The target is the heat shock protein HslJ from Rhodobacterales: MTRIILAFALALITLSACKKDETVAGYDGEKLWILTEIDGVEFAARATLLFGEDNKVTGQAPCNSFFTKQTKPYPWIGFDPIGSTRMACPEMNKETLFFNTLGKMTLAEVSGDVMILSNDSGRQMVFKAAPTDG

The starting binder is an antibody Fv: VH: EVQLVESGAEVKKPGASVKVSCKASGYYFEFSIFTWVRQAPGQGLEWMGWIDIARRTTNYAQRLQGRVTMTTDTSTSTAYMELRSLRSDDTAVYYCARDPIVFLSTGELTGGPWGQGTLVTVSS VL: DIQMTQSPSSLSASVGDRVTITCRASQSVSDFLNWYQQKPGKAPKLLISAASNLQSGVPSRFSGSGSGTDFTLTISSLQPDDFATYYCQQSYSNPRTFGQGTKLEIK

Backbone model:
Amino acid sequence: MTRIILAFALALITLSACKKDETVAGYDGEKLWILTEIDGVEFAARATLLFGEDNKVTGQAPCNSFFTKQTKPYPWIGFDPIGSTRMACPEMNKETLFFNTLGKMTLAEVSGDVMILSNDSGRQMVFKAAPTDG
Amino acid sequence: EVQLVESGAEVKKPGASVKVSCKASGYYFEFSIFTWVRQAPGQGLEWMGWIDIARRTTNYAQRLQGRVTMTTDTSTSTAYMELRSLRSDDTAVYYCARDPIVFLSTGELTGGPWGQGTLVTVSS
Amino acid sequence: DIQMTQSPSSLSASVGDRVTITCRASQSVSDFLNWYQQKPGKAPKLLISAASNLQSGVPSRFSGSGSGTDFTLTISSLQPDDFATYYCQQSYSNPRTFGQGTKLEIK
């Protein structure tokens, strides 16, 4: 009885430990990523991504704040349905472009202060890390 | 289940200030927009303003500019509304509400709870 | 400020009736229009957002329609629990103004 209980407890601990840091967050992802371009064209509004613990993704779109979860390990990327506040602002067209493009991305590449999201259709989003306090 | 619990009723004299608290339970506090709405006795709903926690911005109704301040304390999941220079026509029930969240793929909305309301009476 | 005008201001109806309440904005609010129900002594409760999106747990007899300036809340078959005051609210621009309310009473 005691050996069975210990084996079960050890299995639970190992399963938890094996699931850490498989997303963009684990590969240099705690930076605030600021969108600079979509498909080679400057994105002239504010949009951000922040990769957090437990596959959480948060950010700002041009008009609204949003959250989602990553569903794929690096270098793949995918998102659960995006939850967002619902406010109008002058940049609604850019916000629509941002969310529609983000939802179609399947591959992520992080190198230093640059992150590129892309897909097989040739779509691309370029992010730059926000300056840190140091 | 998400709940908003407001502080208790208050009686104030003209010229005083009141600060109503709104304690939230559940998820999404950091992404919430908290809206404050008041209702004078026998009257309709009046939007006072909101605070957007994630964007760290506020917006106040023009007629309340200079008299109202909305803040939050993330460590206690509490939103606050302070109204200064009270007048008798500020007598109302003060509600906090969290804006609903839309899921973009379906258009489905969740949340949007209201506090129970805080009666503030301003009398001589 | 965008002014929201509800019609009628009050109405009496019987259980089983179809009820229609309208809301008109002084300028376009796209579909940024919410409907609330409020019973005496209680906080408002969100019924419909984005003009037509029914909140979870709200009975399917409630529906909303419209876009731009003209919006409608419909209760297809009135129930005893539906006697309340109803408010529309635009969330397109600040201040997020409310209509003056429609009081729905039992006949």
């Amino acid at each position: 009885m005691t050996r069975i209980i210990l084996a079960f407890a050890l299995a639970l601990i190992t399963l938890s430990a094996c699931k850490k840091d498989e997303t963009v967050a684990g590969y240099d992802g705690e930076k605030l990523w600021i969108l600079t371009e979509i498909d080679g064209v400057e994105f002239a509004a504010r949009a951000t991504l922040l990769f957090g613990e437990d596959n959480k993704v948060t950010g700002q779109a041009p008009c609204n704040s949003f959250f989602t979860k990553q569903t794929k390990p690096y270098p793949w990327i995918g998102f659960d349905p995006i939850g967002s506040t619902r406010m109008a602002c002058p940049e609604m067209n850019k916000e629509t472009l941002f969310f529609n493009t983000l939802g179609k991305m399947t591959l992520a590449e992080v190198s230093g202060d640059v992150m590129i999201l892309s897909n097989d259709s040739g779509r691309q989003m370029v992010f730059k890390a926000a300056p840190t306090d140091g | 289940e998400v709940q908003l619990v407001e502080s208790g009723a208050e009686v104030k004299k003209p010229g005083a200030s009141v600060k109503v608290s709104c304690k939230a339970s559940g998820y999404y506090f950091e992404f919430s927009i908290f809206t404050w709405v008041r209702q004078a006795p026998g009257q309709g709903l009046e939007w006072m303003g909101w605070i957007d926690i994630a964007r760290r911005t506020t917006n106040y109704a023009q007629r309340l500019q200079g008299r109202v301040t909305m803040t939050t304390d993330t460590s206690t999941s509490t939103a606050y509304m302070e109204l200064r220079s009270l007048r008798s026509d500020d007598t109302a029930v003060y509600y906090c509400a969290r804006d609903p969240i839309v899921f973009l793929s379906t258009g489905e909305l969740t949340g949007g709870p209201w506090g129970q309301g805080t009666l503030v009476t301003v009398s001589s | 400020d965008i002014q929201m005008t509800q019609s009628p201001s009050s109405l009496s109806a019987s259980v089983g009736d179809r009820v229609t309440i309208t809301c008109r904005a002084s300028q376009s609010v796209s579909d940024f229009l919410n409907w609330y129900q409020q019973k005496p002594g209680k906080a408002p409760k969100l019924l419909i957002s984005a003009a037509s999106n029914l909140q979870s747990g709200v009975p399917s007899r409630f529906s909303g329609s419209g876009s731009g300036t003209d919006f409608t809340l419909t209760i297809s078959s009135l129930q005893p629990d539906d006697f309340a005051t109803y408010y529309c609210q635009q969330s397109y621009s600040n201040p997020r103004t409310f209509g003056q309310g429609t009081k729905l009473e039992i006949k």

Binder residues carry H: or L: for the heavy or light chain, each numbered sequentially, and target residues have no prefix. The site centres on a target loop running from Pro81 to Ala88. CDR-H3 lies along it, making backbone hydrogen bonds to Ile82 and Ser84 and packing against nearby Phe67 and Phe99. The light chain covers Arg86, Met87 and Ala88, while CDR-H1 and CDR-H2 reach the strand residues Thr58 and Gln60. All the structures and binding outcomes here are computed predictions, not measurements.

Swapping in H:P100R/H:L104Y/H:G111S/L:F32Y is predicted to leave a far weaker binder than the reference, meaning the best design so far, here the starting one. H:Tyr104 keeps the backbone bond to Ile82 and adds a hydrogen bond to Asn100, but both it and H:Val102 lose their packing on Ser84. H:Arg100 only grazes the loop. The bulkier residues may unseat CDR-H3, though no single swap can be blamed.

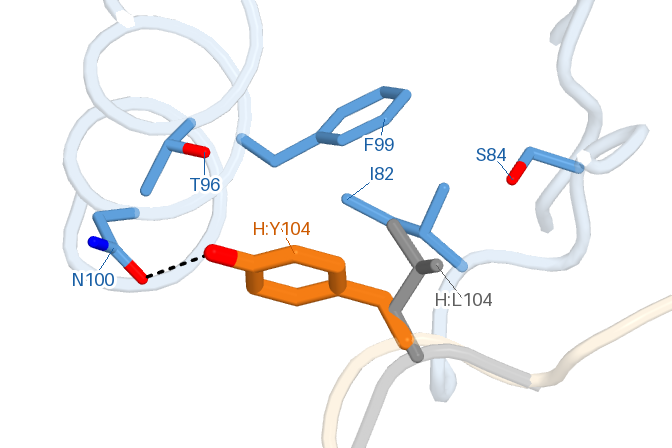
H:L104Y beside Ile82, Ser84, Phe99 and Asn100, with the old side chain gray, the new one orange and target residues blue. Each close-up shows one of several predicted models, with close polar atoms joined by dashes; the discussion ignores those that don't recur across predictions.

With L:F32Q/L:S91L in place, the modelled target is engaged far worse than by the reference. The ring of L:Phe32 spans Arg86, Met87 and Ala88, whereas glutamine reaches only Ala88, and L:Leu91 makes no lasting contact. The salt bridge from L:Asp31 to Arg86 also goes, along with packing by L:Tyr92 and L:Arg96, suggesting that the light chain's whole grip loosens.

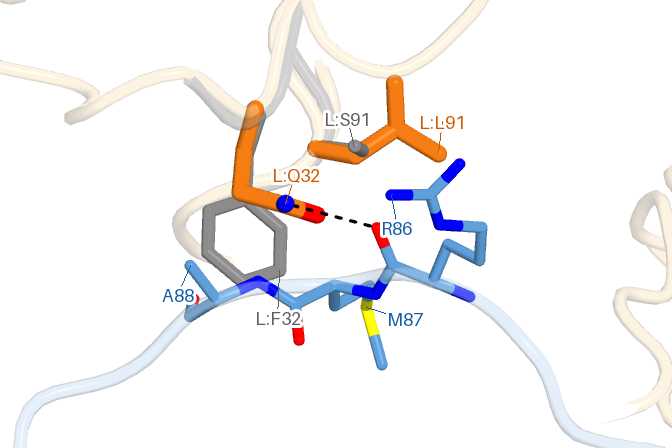
L:F32Q/L:S91L near Arg86, Met87 and Ala88, with the old binder laid onto the new pose.

Predicted affinity for H:F103Y/L:F32W/L:A50E/L:S91I is essentially unaltered. The larger rings keep the old partners and extend them, H:Tyr103 to Ile82 and L:Trp32 to Met92. L:Glu50 forms a salt bridge with Arg86, but L:Asp31 loses its own, and L:Tyr92 and L:Arg96 give up their packing. Gains and losses seem to cancel, and the reference stands.

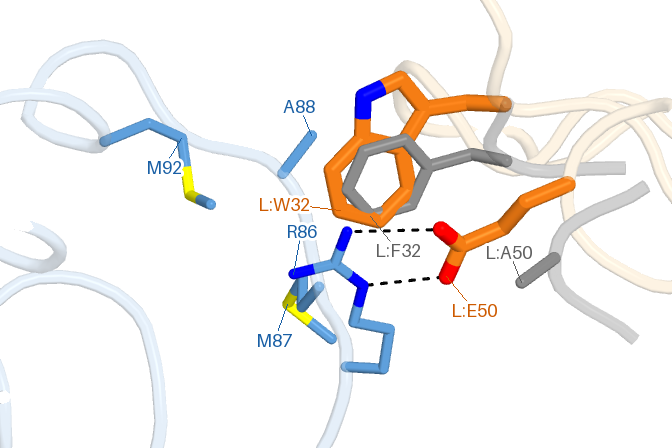
L:F32W/L:A50E with Arg86, Met87, Ala88 and Met92.

The computed effect of L:F32Y alone is engagement comparable to the reference. Tyrosine covers Arg86, Met87 and Ala88 just as phenylalanine does, so the ring appears to do the work and the hydroxyl to be merely tolerated. Elsewhere H:Tyr27 picks up Lys56 and Lys69 without evident benefit, and the variant is not kept.

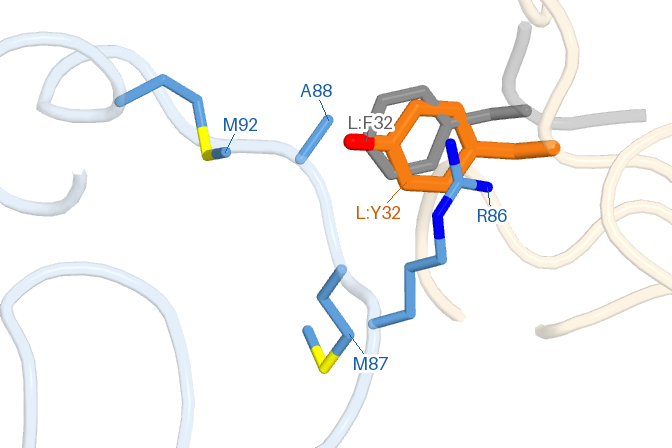
L:F32Y against Arg86, Met87, Ala88 and Met92.

The H:F31W/H:I33R/H:S105M/L:S91N variant is expected to bind far more weakly than the reference. H:Trp31 loses the phenylalanine's contact with Phe67, H:Arg33 loses the isoleucine's with Thr85, and H:Val102 no longer packs against Ser84. New hydrogen bonds form to Cys63, Ser65 and Arg86, but polar groups must shed water to make them, so they may not repay the lost packing.

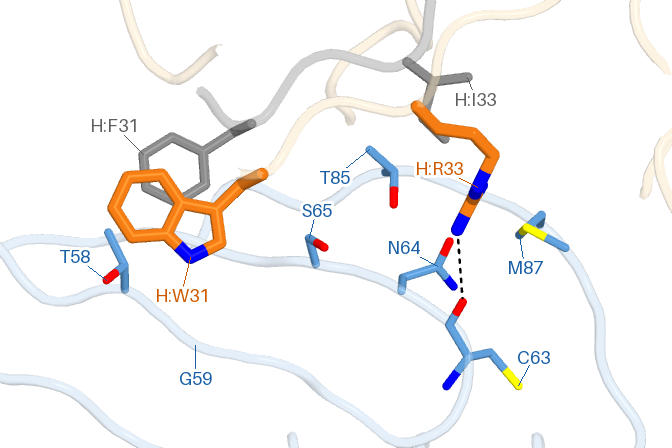
H:F31W/H:I33R among Thr58, Cys63, Ser65, Thr85 and Met87.

According to the prediction, H:R55S/H:V102N/H:F103Y/H:L104N makes the binder far worse at holding the target. The complex cannot be placed reliably, so there are no new contacts to read. In the reference, H:Val102 and H:Leu104 lay nonpolar side chains on the target loop and H:Arg55 bonds to the Ala61 backbone. Replacing all three with small polar residues plausibly removes too much at once.

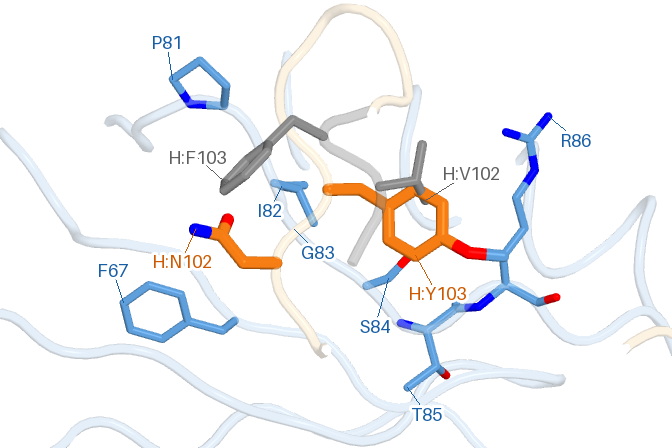
H:V102N/H:F103Y with Phe67 and the loop from Pro81 to Arg86.

Swapping in H:L104I gives a stronger predicted binder, which becomes the reference. Isoleucine keeps the backbone bond to Ile82 and touches the same Ile82, Ser84 and Phe99, so the contacts alone do not explain the gain. A β-branched side chain may fit more snugly, or favor the extended backbone that pairs with the target loop.

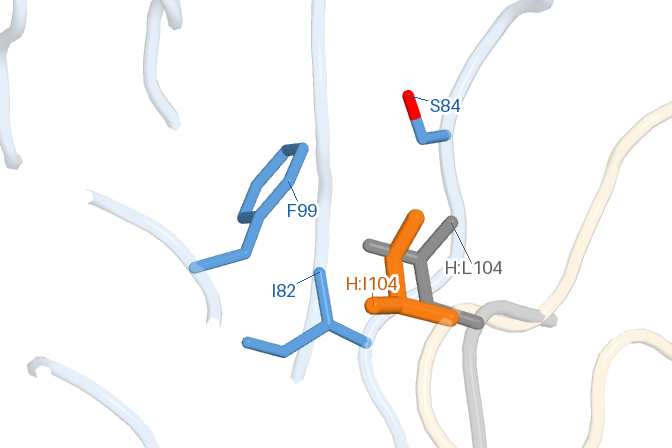
H:L104I beside Ile82, Ser84 and Phe99.

With H:F31H/H:A54T/H:I101V/L:F32N in place, predicted engagement falls far below the reference. H:His31 loses Phe67, the shorter H:Val101 loses Gly83, and L:Asn32 trades broad ring packing on Arg86, Met87, Ala88 and Met92 for a hydrogen bond to Arg86. H:Thr54 gains contact with Gln60 and Ser65, apparently too little to offset the nonpolar surface given up.

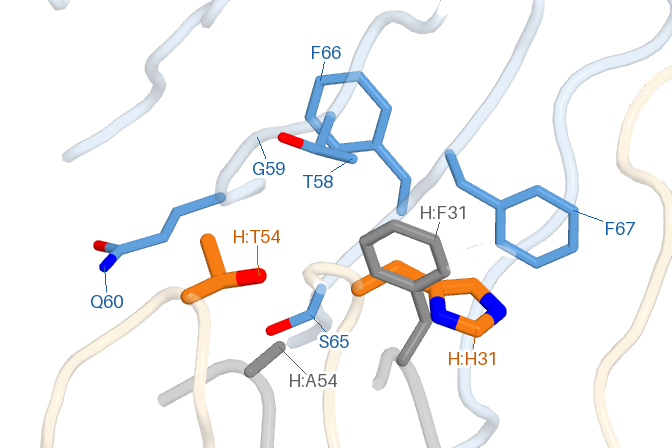
H:F31H/H:A54T near Thr58, Gln60, Ser65 and Phe67.

Computed affinity for H:R55Q/L:D31E is severely compromised. H:Gln55 still rests on Gln60 but lacks the arginine's hydrogen bonds to the backbone of Ala61 and Asn64. L:Glu31 keeps the aspartate's charge yet loses the salt bridge to Arg86, and neighboring L:Phe32 comes off Met87. The longer acid may have the wrong reach, but either swap could contribute.

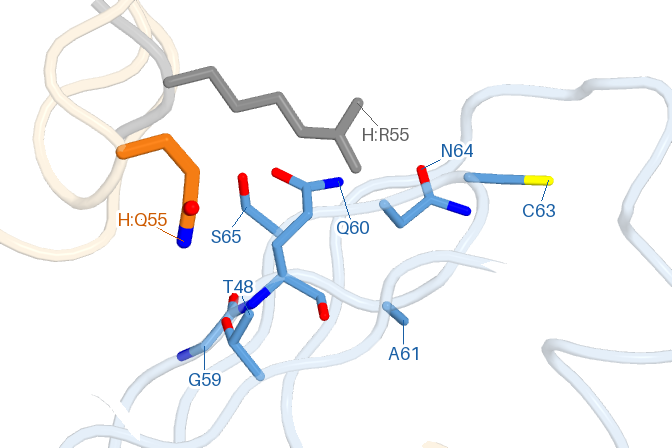
H:R55Q with Gln60, Ala61, Cys63 and Asn64.

The modelled effect of H:F31L/H:L109Y is improved engagement, and both swaps join H:L104I in the reference. H:Leu31 retains the packing on Thr58 and Phe67, so a ring seems dispensable there. Where H:Leu109 has no stable contact, tyrosine lies against Arg86 and hydrogen-bonds to it. That pairing suits arginine's flat, polar head and is the likelier source of the gain, though it is not tested alone.

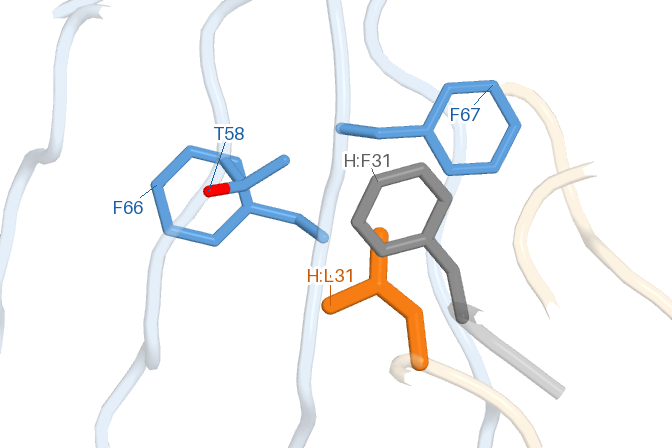
H:F31L against Thr58, Phe66 and Phe67.

The H:Y28V/H:I101P variant is a far weaker binder than the reference in the prediction. H:Val28 cannot reach Phe67 as tyrosine does, and H:Pro101 keeps Phe67 but loses Gly83, Ser84 and Thr85. Its neighbors H:Val102 and H:Phe103 lose packing too, as does H:Ile33. Such a spread would fit proline distorting CDR-H3, with the missing H:Tyr28 ring a possible further cost.

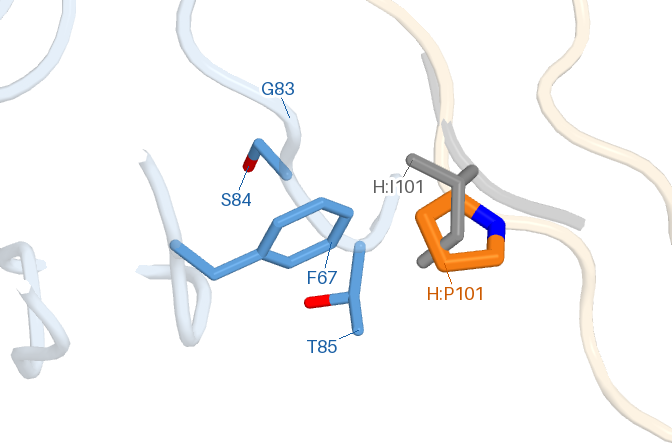
H:I101P beside Phe67, Gly83, Ser84 and Thr85.

By the calculation, H:W50Y/H:R55Q makes the binder about as good at holding the target, and the reference is unchanged. H:Tyr50 takes over the tryptophan's packing on Met87, while H:Gln55 replaces the arginine's bond to Ala61 with one to Gln60. Since glutamine is tolerated here, suspicion for the earlier H:R55Q/L:D31E loss shifts toward the light-chain swap, although the backgrounds differ.

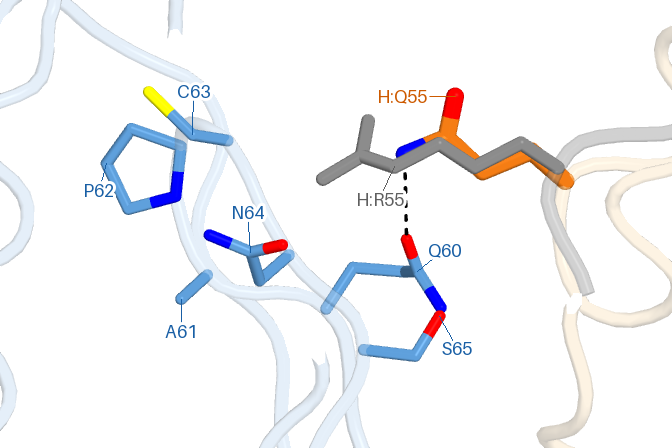
H:R55Q along the stretch from Gln60 to Ser65.

Swapping in H:R55L is expected to leave a weaker binder. Leucine touches Gln60 and Ser65, but its side chain cannot hydrogen-bond, and the link to Ala61 disappears. H:Ile33 also loses Met87, and new polar contacts from H:Glu30, H:Asp52 and L:Tyr92 do not rescue the variant. Taken with the glutamine result, this suggests that the patch prefers a hydrogen-bonding partner, not necessarily a charged one.

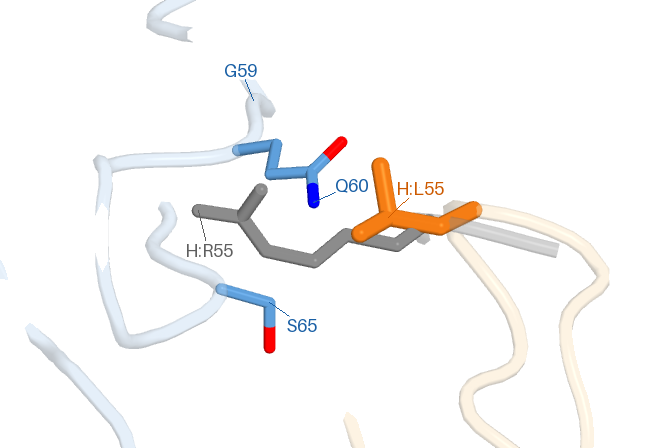
H:R55L near Gly59, Gln60 and Ser65, with the old binder superposed on the new pose.

With H:D52E/H:I101V/H:F103W/H:S105L in place, the target is predicted to be engaged less well than by the reference. H:Glu52 gains a hydrogen bond to Ser65, H:Trp103 adds Ile82, and H:Leu105 reaches Asp80 and Ile82. The visible loss is at H:Val101, which falls short of Ser84 and Thr85. Close packing at the centre may matter more than additions around it, though the swaps are not separated.

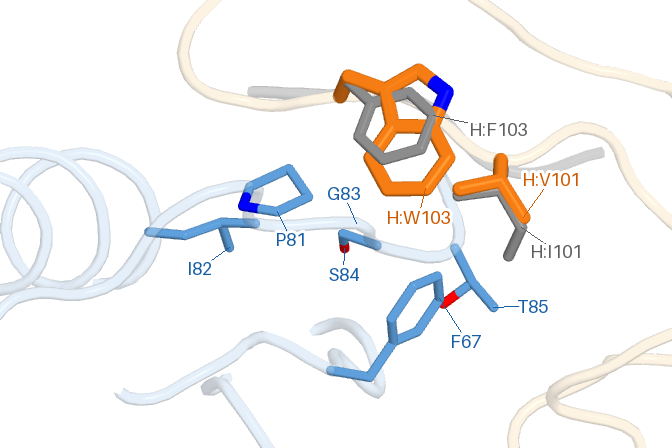
H:I101V/H:F103W with Phe67 and the loop from Pro81 to Thr85.

Modelled affinity for H:V102W/H:I104T is reduced. The backbone bonds to Ser84 and Ile82 survive, and H:Trp102 reaches Phe99, but neither new side chain packs against Ser84. H:Ile101 also leaves Ser84, H:Phe103 leaves Phe67, and H:Tyr109 loses its hydrogen bond to Arg86. Backbone pairing seems insufficient without well-fitted side chains around it.

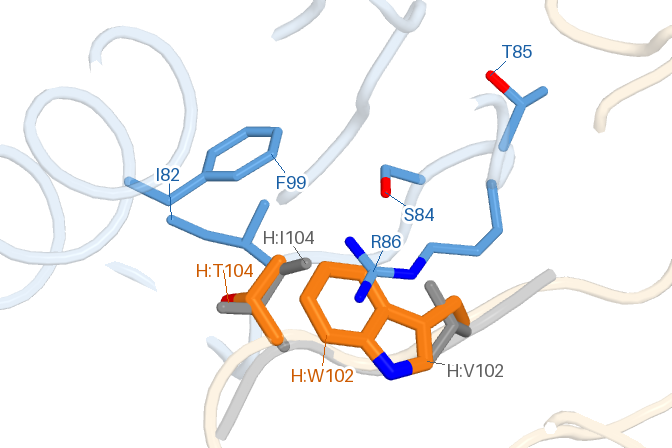
H:V102W/H:I104T among Ile82, Ser84, Arg86 and Phe99.

The predicted effect of H:L31D/H:R55K/L:F32Y/L:S91L is better engagement than the reference, and all four swaps are kept. H:Asp31 gives up Thr58 but stays on Phe67 and forms a salt bridge with Lys56. H:Lys55 lies along Gln60 and Asn64, bonding to the backbone of Cys63 instead of Ala61. L:Tyr32 covers Arg86 to Ala88, though not Met92, and L:Leu91 makes no lasting contact. The salt bridge is an appealing explanation, but no variant isolates it. The presence of L:S91L here also hints that the earlier L:F32Q/L:S91L loss owes more to the missing ring.

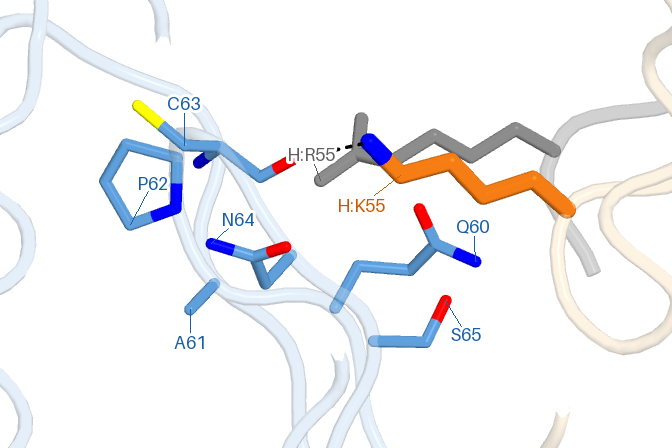
H:R55K beside Gln60, Ala61, Cys63 and Asn64.

This last variant is the best overall, carrying H:F31D/H:R55K/H:L104I/H:L109Y/L:F32Y/L:S91L relative to the start. It is predicted to bind far better than the starting design, with a confidently modelled interface.

Its sequence is: VH: EVQLVESGAEVKKPGASVKVSCKASGYYFEDSIFTWVRQAPGQGLEWMGWIDIAKRTTNYAQRLQGRVTMTTDTSTSTAYMELRSLRSDDTAVYYCARDPIVFISTGEYTGGPWGQGTLVTVSS VL: DIQMTQSPSSLSASVGDRVTITCRASQSVSDYLNWYQQKPGKAPKLLISAASNLQSGVPSRFSGSGSGTDFTLTISSLQPDDFATYYCQQLYSNPRTFGQGTKLEIK

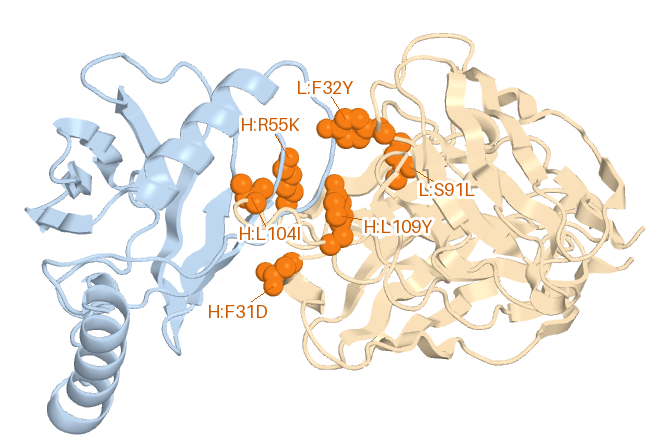
The whole final complex, with the target pale blue, the binder pale orange and side chains that differ from the start as orange spheres.

What the predictions favor against HslJ is a CDR-H3 that pairs its backbone with Ile82 and Ser84 and surrounds those bonds with close-fitting nonpolar side chains: isoleucine at H:101, valine at H:102, an aromatic ring at H:103 and isoleucine at H:104. Around Arg86 they favor tyrosine at H:109, an aromatic residue at L:32 and an acid placed to form a salt bridge, as L:Asp31 is. H:Ile33 and a ring at H:50 cover Met87, while H:Tyr28 helps cover Phe67. The strand side accepts more polar chemistry, with a long hydrogen-bond donor at H:55 and room at H:31 for either a hydrophobic residue or an aspartate facing Lys56.

The things to avoid, mostly inferred from combined swaps, are shortening H:101 or making it proline, putting bulky or polar residues at H:102 or H:104, removing the ring at L:32, leaving Arg86 without an acidic partner, and making H:55 purely hydrophobic. In these models, new contacts at the edges do not make up for lost packing around Ser84.